The target is a mobilization protein from Solidesulfovibrio.

Target sequence: MTTPARIDRLKAKKEEIEKQLAELEAREKSKARKEDNRLKVLIGAGILADAKIRPELAGEVQKILDRAITAKRDRDFLQEKGWLPRQPTTGNREEK

Starting nanobody, numbered sequentially along the chain: EVQLVESGGGLVQAGGSLRLSCVASGITYYLGFMAWYRQPPGNERDWVATIWSGTIEYADSVKGRFTVSRDNAKNTLYLQMNSLEPEDTATYYCWDAANQIWGQGTLVTVSS

Predicted complex (target, then binder):
């Protein structure tokens, strides 16, 4: 095998390994995202089970949401569900 | 400014019924997360019922006797109380999560 042919063979193996690594990294990222989402759902369900009967806890949750949730679409949803106050605005309520 | 005003309290004989109203005045007209509480004389405020996210939940002591409803057009939350017992005697309060406010309360007295 000539030196140029040996170099091409090594480059092909390198490219195959890089592809396999990228696929494994994507799978790990997807798993981590799914676990993070499940954790958020469980924490939320636990906190909300108490908040609906304890106004002091519901108040703390509302303060956290008001501070942490900034996207207009998400704030509009929270207002609709009764977690954030609605503002009477004429003509300034733009689409999402 | 948003305010809650309860009404409909009064004196009723055991086994009777009352309907309480909680009118929300101001800029809020969607009743998405609200609750009823009661404070018996000389006792702590107790949870009665909550409406939120399209569901309604009741304390065990009132299930089957009390019903929550709402009229969004009138910004009003209702508490229908049936089969009243002397232990239901209390000042009844409504509470709104979005504004974190309480009403002034309405007194319900159930005589034996």
């Amino acid at each position: 095998m000539t030196t140029p042919a040996r170099i091409d063979r090594l480059k092909a193996k390198k490219e195959e390994i890089e592809k396999q690594l990228a696929e494994l990294e994507a799978r790990e990222k997807s798993k981590a995202r799914k676990e993070d989402n499940r954790l958020k759902v469980l924490i939320g369900a636990g906190i909300l089970a108490d908040a609906k009967i304890r106004p002091e806890l519901a108040g703390e949750v509302q303060k956290i949401l008001d501070r942490a949730i900034t996207a207009k679409r998400d704030r509009d949803f929270l207002q609709e569900k009764g977690w954030l106050p609605r503002q009477p605005t004429t003509g300034n309520r733009e689409e999402k | 400014e948003v305010q809650l005003v309860e009404s409909g309290g009064g004196l009723v004989q055991a086994g009777g019924s009352l309907r309480l109203s909680c009118v929300a005045s101001g800029i809020t007209y969607y009743l998405g997360f609200m609750a009823w509480y009661r404070q018996p004389p000389g006792n702590e405020r107790d949870w009665v019922a909550t409406i939120w996210s399209g569901t309604i939940e009741y304390a065990d002591s009132v299930k089957g006797r009390f019903t929550v409803s709402r009229d969004n057009a009138k910004n009003t939350l209702y508490l229908q109380m049936n089969s009243l017992e002397p232990e239901d005697t209390a000042t009844y309060y409504c509470w709104d999560a979005a504004n974190q406010i309480w009403g002034q309360g309405t007194l319900v007295t159930v005589s034996s």

All structures and verdicts on binding here come from prediction, and none from measurement.

## Round 1: Phe33 and Trp52

Binder Phe33 in CDR1 rests against target Lys52, Ala58, Gly82 and Trp83, while Trp52 in CDR2 meets target Leu48, Lys52 and Trp83. How does p.Phe33Leu/p.Trp52Ile fare?

Result: The pair is disfavored by the calculation, which finds no reliable binding position. Smaller aliphatic side chains probably cannot cover the same surface as the rings.

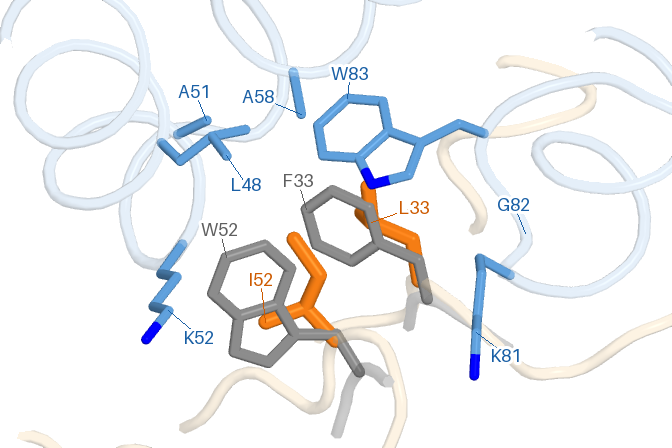
The p.Phe33Leu/p.Trp52Ile sites near target Leu48, Lys52 and Trp83, with old side chains gray, new ones orange and target residues blue. Each close-up shows one of several predicted models, with close polar atoms joined by dashes; the description keeps to bonds found in a majority of the models.

## Round 2: Thr50

In the binder's CDR2, Thr50 touches target Lys52 and hydrogen-bonds to its backbone. What follows from p.Thr50Ile?

Result: The calculation strongly disfavors it and cannot place the nanobody with confidence. Isoleucine keeps the branched shape but adds bulk and lacks the hydroxyl, so the likely cost is an unpartnered target backbone group.

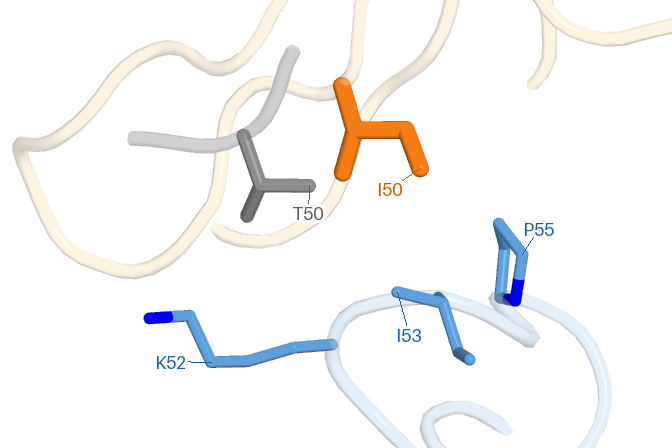
The p.Thr50Ile site beside target Lys52, Ile53 and Pro55.

## Round 3: Ala97

Binder Ala97 in CDR3 only grazes target Gln62 and Gly82. What does p.Ala97Leu do?

Result: This replacement is favored by the calculation and enters the parent sequence, the best design so far. Leu97 packs against target Ala58 and Trp83, and its backbone hydrogen-bonds to Gln62. It seems to fill a hydrophobic gap, outweighing the loss of binder Phe33's contact with Ala58 and binder Trp52's with Trp83.

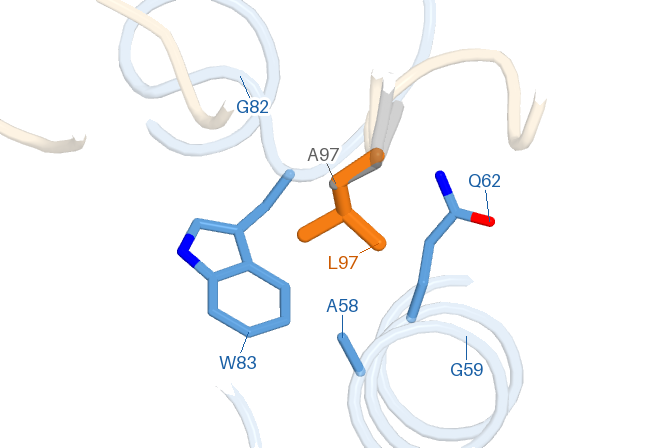
The p.Ala97Leu site among target Ala58, Gln62 and Trp83.

## Round 4: Leu31, Gly32 and Asn99

On the binder, Leu31 has no stable target contact, Gly32 brushes target Lys81 and Gly82, and Asn99 brushes target Gln62 and Pro85. How does p.Leu31Met/p.Gly32Leu/p.Asn99Lys compare with the parent sequence?

Result: It is heavily disfavored, and no dependable complex emerges. Leucine may crowd the target at position 32, but the three effects cannot be separated.

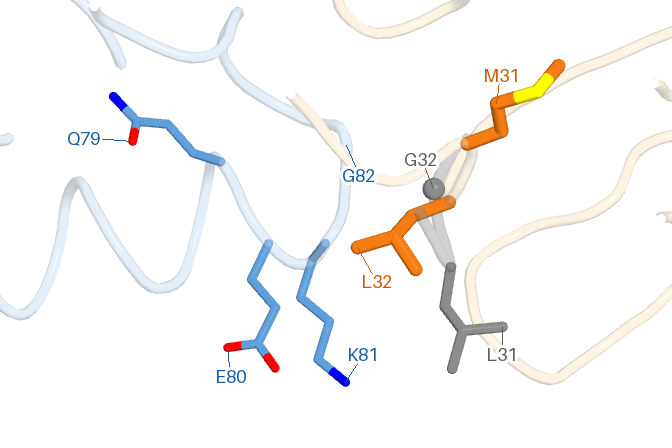
The p.Leu31Met/p.Gly32Leu sites, overlaid on the parent pose, near target Lys81 and Gly82.

## Round 5: Leu31, Trp95 and Leu97

Binder Leu31 makes no lasting contact, Trp95 in CDR3 lies against target Pro55 and Ala58, and Leu97 meets target Ala58, Trp83 and Gln62. What comes of p.Leu31Trp/p.Trp95Tyr/p.Leu97Phe?

Result: The calculation disfavors the set. Trp31 finds no partner, Tyr95 keeps Pro55 but loses Ala58, and Phe97 trades Trp83 for target Lys52. The new rings may fit this hydrophobic patch less closely.

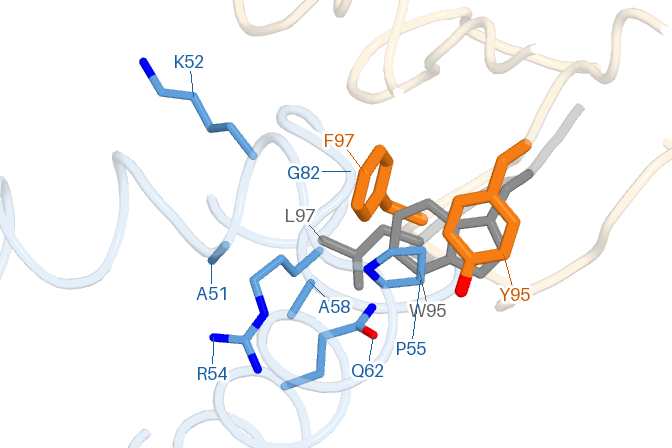
The p.Trp95Tyr/p.Leu97Phe sites with target Lys52, Pro55 and Ala58.

## Round 6: Phe33

Binder Phe33 now sits against target Gly82 and Trp83. How is p.Phe33His judged?

Result: Histidine is disfavored by the calculation. It keeps that packing and adds hydrogen bonds to target Trp83 and the Lys81 backbone, but binder Ala98 loses its backbone bond to Gly82. Burying a polar ring probably costs more than the new bonds repay.

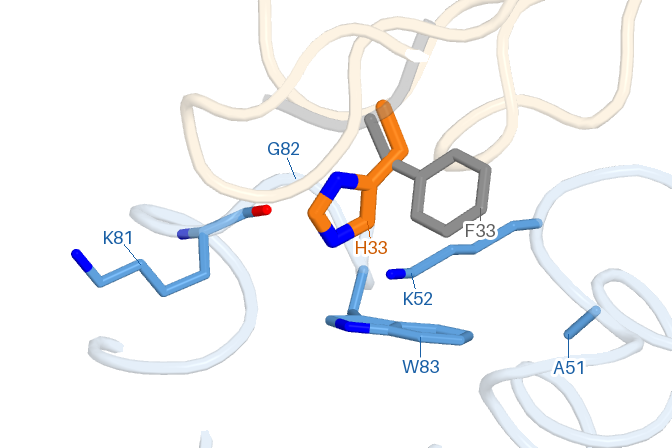
The p.Phe33His site beside target Lys81, Gly82 and Trp83.

## Round 7: Thr50 and Leu97

Binder Thr50 bonds to the backbone of target Lys52, and Leu97 contacts target Ala58, Trp83 and Gln62. What happens with p.Thr50Ile/p.Leu97Ile?

Result: Strongly disfavored by the calculation, the variant has no convincing docked position. Ile50 alone did similar damage in round 2, so this says little about Ile97.

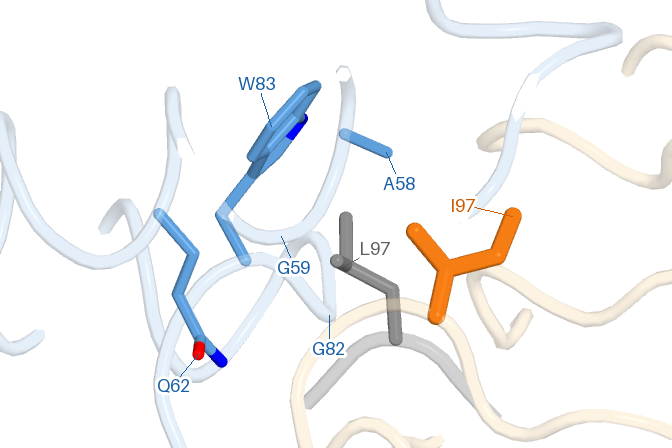
The p.Leu97Ile site, overlaid on the parent pose, with target Ala58, Gln62 and Trp83.

## Round 8: Gly32 and Asn99

Binder Gly32 lightly touches target Lys81 and Gly82, as Asn99 in CDR3 does target Gln62 and Pro85. What is the effect of p.Gly32Pro/p.Asn99Tyr?

Result: The calculation favors the pair, and both replacements join the parent sequence. Pro32 packs against Lys81 and Gly82, while Tyr99 lies on Pro85 and hydrogen-bonds to the backbone of target Arg86. Proline may stiffen CDR1, and aromatic rings stack well on proline, so either could contribute.

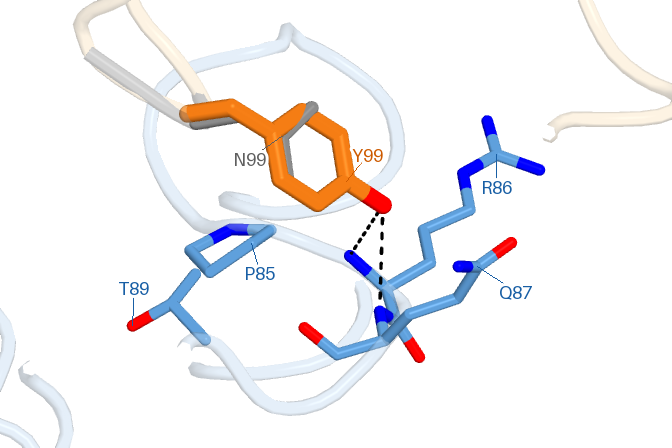
The p.Asn99Tyr site beside target Pro85, Arg86 and Gln87.

## Round 9: Trp52 and Ala98

Binder Trp52 leans on target Lys52, and the backbone of Ala98 in CDR3 hydrogen-bonds to target Gln62 and Gly82. How does p.Trp52Val/p.Ala98Val perform?

Result: It is disfavored by a wide margin, with no trustworthy pose. Valine removes much of the surface at 52, and its branching may disturb the close backbone approach at 98.

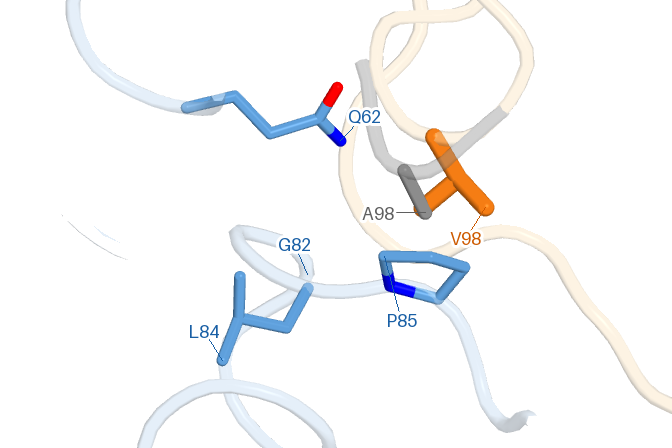
The p.Ala98Val site near target Gln62, Gly82 and Leu84.

## Round 10: Tyr29, Ser53 and Tyr99

Binder Tyr29 in CDR1 packs against target Arg86, Ser53 in CDR2 skims target Lys81, and Tyr99 engages target Pro85 and the Arg86 backbone. What does p.Tyr29Lys/p.Ser53Val/p.Tyr99Lys bring?

Result: The calculation strongly disfavors this combination. Lys29 loses Arg86, Val53 remains marginal, and Lys99 keeps only Pro85. Binder Ala98 also loses its bond to target Gly82. Lysines plausibly make poor neighbors for the positively charged Arg86.

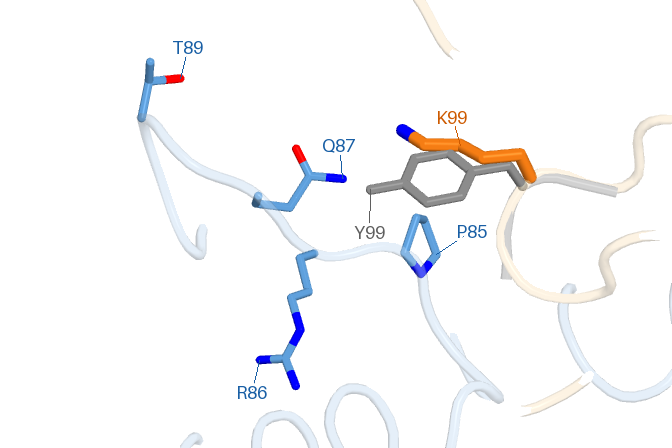
The p.Tyr99Lys site with target Pro85, Arg86 and Gln87.

## Round 11: Ala98

Binder Ala98 bonds through its backbone to target Gln62 and Gly82. Where does p.Ala98Met leave the design?

Result: Methionine is disfavored by the calculation. It keeps the Gln62 bond and packs against target Gly82, Pro85 and Arg86, but the backbone bond to Gly82 disappears. Binder Phe33 also loses Gly82, and binder Tyr37 stops packing on target Ile53. The longer side chain may nudge the partners out of register.

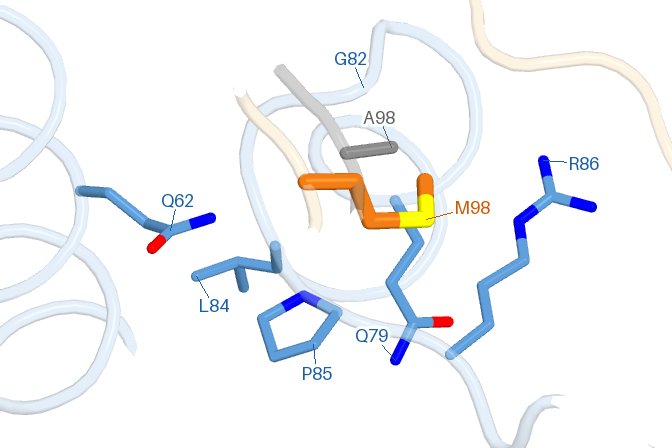
The p.Ala98Met site among target Gln62, Gly82, Pro85 and Arg86.

## Round 12: Thr55, Glu57 and Gln100

In the binder's CDR2, Thr55 has no steady partner, and Glu57 packs and forms a salt bridge with target Lys52. Gln100 in CDR3 touches and hydrogen-bonds to target Gly59 and Gln62. How does p.Thr55Ser/p.Glu57Asp/p.Gln100Tyr fare?

Result: All three pass into the parent sequence, as the set is favored by the calculation. Ser55 makes no contact, and Asp57 retains the salt bridge. Tyr100 packs against target Pro55 and Gly59 and bonds to the Pro55 backbone. Binder Trp52 regains target Trp83 and bonds to the target Lys81 backbone. A ring may suit the flat helix surface at Gly59, though no replacement is tested alone.

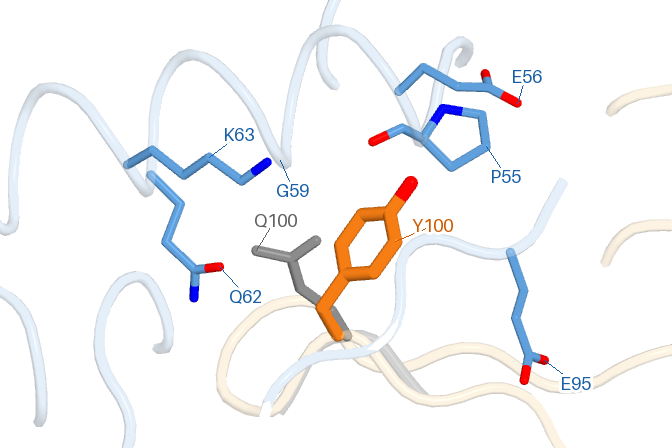
The p.Gln100Tyr site near target Pro55, Gly59 and Gln62.

## Round 13: Tyr99 and Tyr100

Binder Tyr99 now engages target Pro85, Arg86 and Gln87, while Tyr100 covers target Pro55 and Gly59. What is the verdict on p.Tyr99Thr/p.Tyr100His?

Result: The calculation disfavors it sharply. Thr99 holds no stable contact, and His100 keeps Gly59 and bonds to target Gln62 but loses Pro55. The backbones of binder Leu97 and Ala98 let go of Gln62, suggesting that the tyrosines help seat the whole loop.

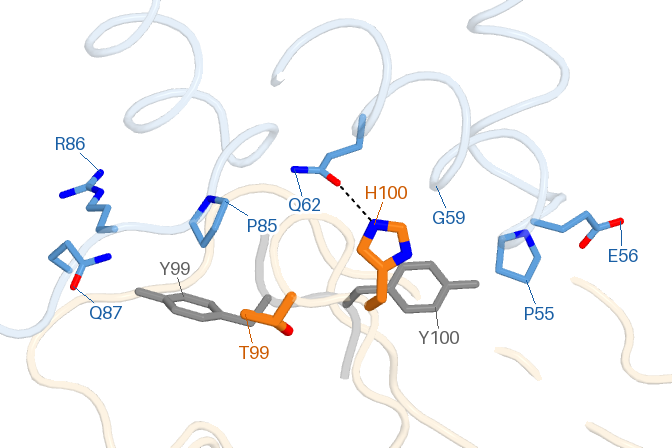
The p.Tyr99Thr/p.Tyr100His sites with target Pro55, Gly59, Gln62 and Pro85.

## Round 14: Trp52

Binder Trp52 packs against target Leu48, Lys52 and Trp83 and bonds to the Lys81 backbone. What does p.Trp52Ile do by itself?

Result: It is strongly disfavored by the calculation, leaving the pose uncertain. Isoleucine has neither the broad ring nor its hydrogen-bond donor, a shortfall that may also explain rounds 1 and 9.

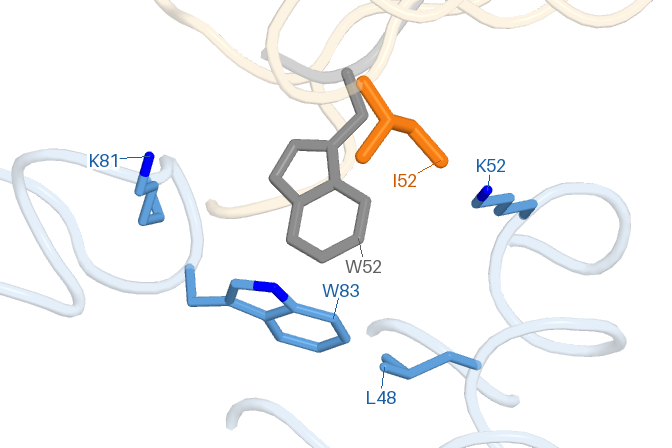
The p.Trp52Ile site, overlaid on the parent pose, with target Leu48, Lys52, Lys81 and Trp83.

## Round 15: Gly26, Pro32 and Tyr100

Binder Gly26 in CDR1 just reaches target Gln87, Pro32 sits against target Lys81 and Gly82, and Tyr100 meets target Pro55 and Gly59. How does p.Gly26Ser/p.Pro32Tyr/p.Tyr100Asp compare?

Result: No credible complex forms, and the calculation heavily disfavors the variant. Tyrosine may be too bulky at 32, as leucine may have been, while aspartate at 100 puts charge on a largely nonpolar surface.

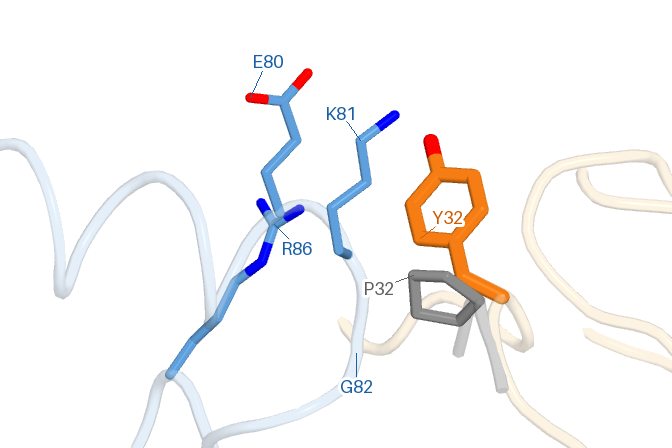
The p.Pro32Tyr site, overlaid on the parent pose, near target Lys81 and Gly82.

## Round 16: Asp57, Trp95 and Tyr100

Binder Asp57 pairs with target Lys52, Trp95 lies against target Pro55 and Ala58, and Tyr100 meets target Pro55 and Gly59. What follows from p.Asp57Trp/p.Trp95Leu/p.Tyr100Ile?

Result: This set is strongly disfavored by the calculation, which settles on no reliable pose. It removes the salt-bridging acid and the rings around Pro55, and either loss could be responsible.

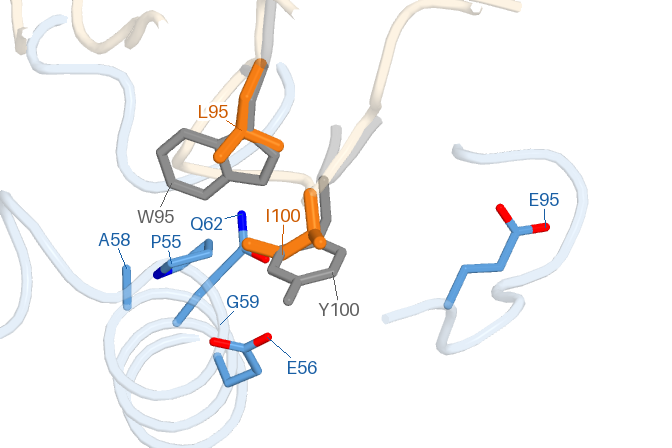
The p.Trp95Leu/p.Tyr100Ile sites, overlaid on the parent pose, with target Pro55, Ala58 and Gly59.

## What the predictions favor

The best design comes from round 12 and carries p.Gly32Pro/p.Thr55Ser/p.Glu57Asp/p.Ala97Leu/p.Asn99Tyr/p.Gln100Tyr. It is strongly favored over the starting nanobody, and its predicted interface is moderately confident.

Final sequence: EVQLVESGGGLVQAGGSLRLSCVASGITYYLPFMAWYRQPPGNERDWVATIWSGSIDYADSVKGRFTVSRDNAKNTLYLQMNSLEPEDTATYYCWDLAYYIWGQGTLVTVSS

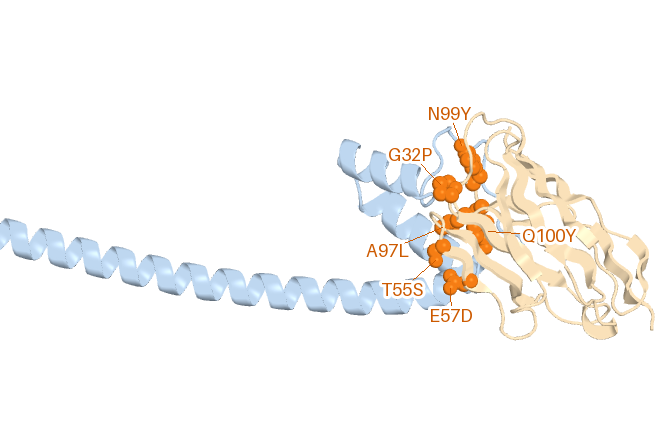
The whole final complex, with the target pale blue, the binder pale orange and the side chains that differ from the start as orange spheres.

Around target Lys52, the predictions favor binder Trp52, the small hydroxyl-bearing Thr50 and an acid at 57. Single replacements support the first two directly. Target Ile53 and Pro55 are met by framework Tyr37, Trp47 and Trp102, which are never varied.

Across target Pro55, Ala58, Gly59 and Trp83, the preference is for close nonpolar packing from binder Phe33, Trp95, Leu97 and Tyr100. Along the target stretch from Lys81 to Gln87, it is for compact binder residues at 32 and 98 and tyrosines at 29 and 99. The evidence for 29, 32, 57, 95, 99 and 100 comes only from combined replacements.

The predictions argue against isoleucine at binder position 50, smaller aliphatics at 52, histidine at 33 and added bulk at 98, and more tentatively against large residues at 32 and lysines near target Arg86. Extra contacts appear not to pay when they cost the backbone bond between binder Ala98 and target Gly82.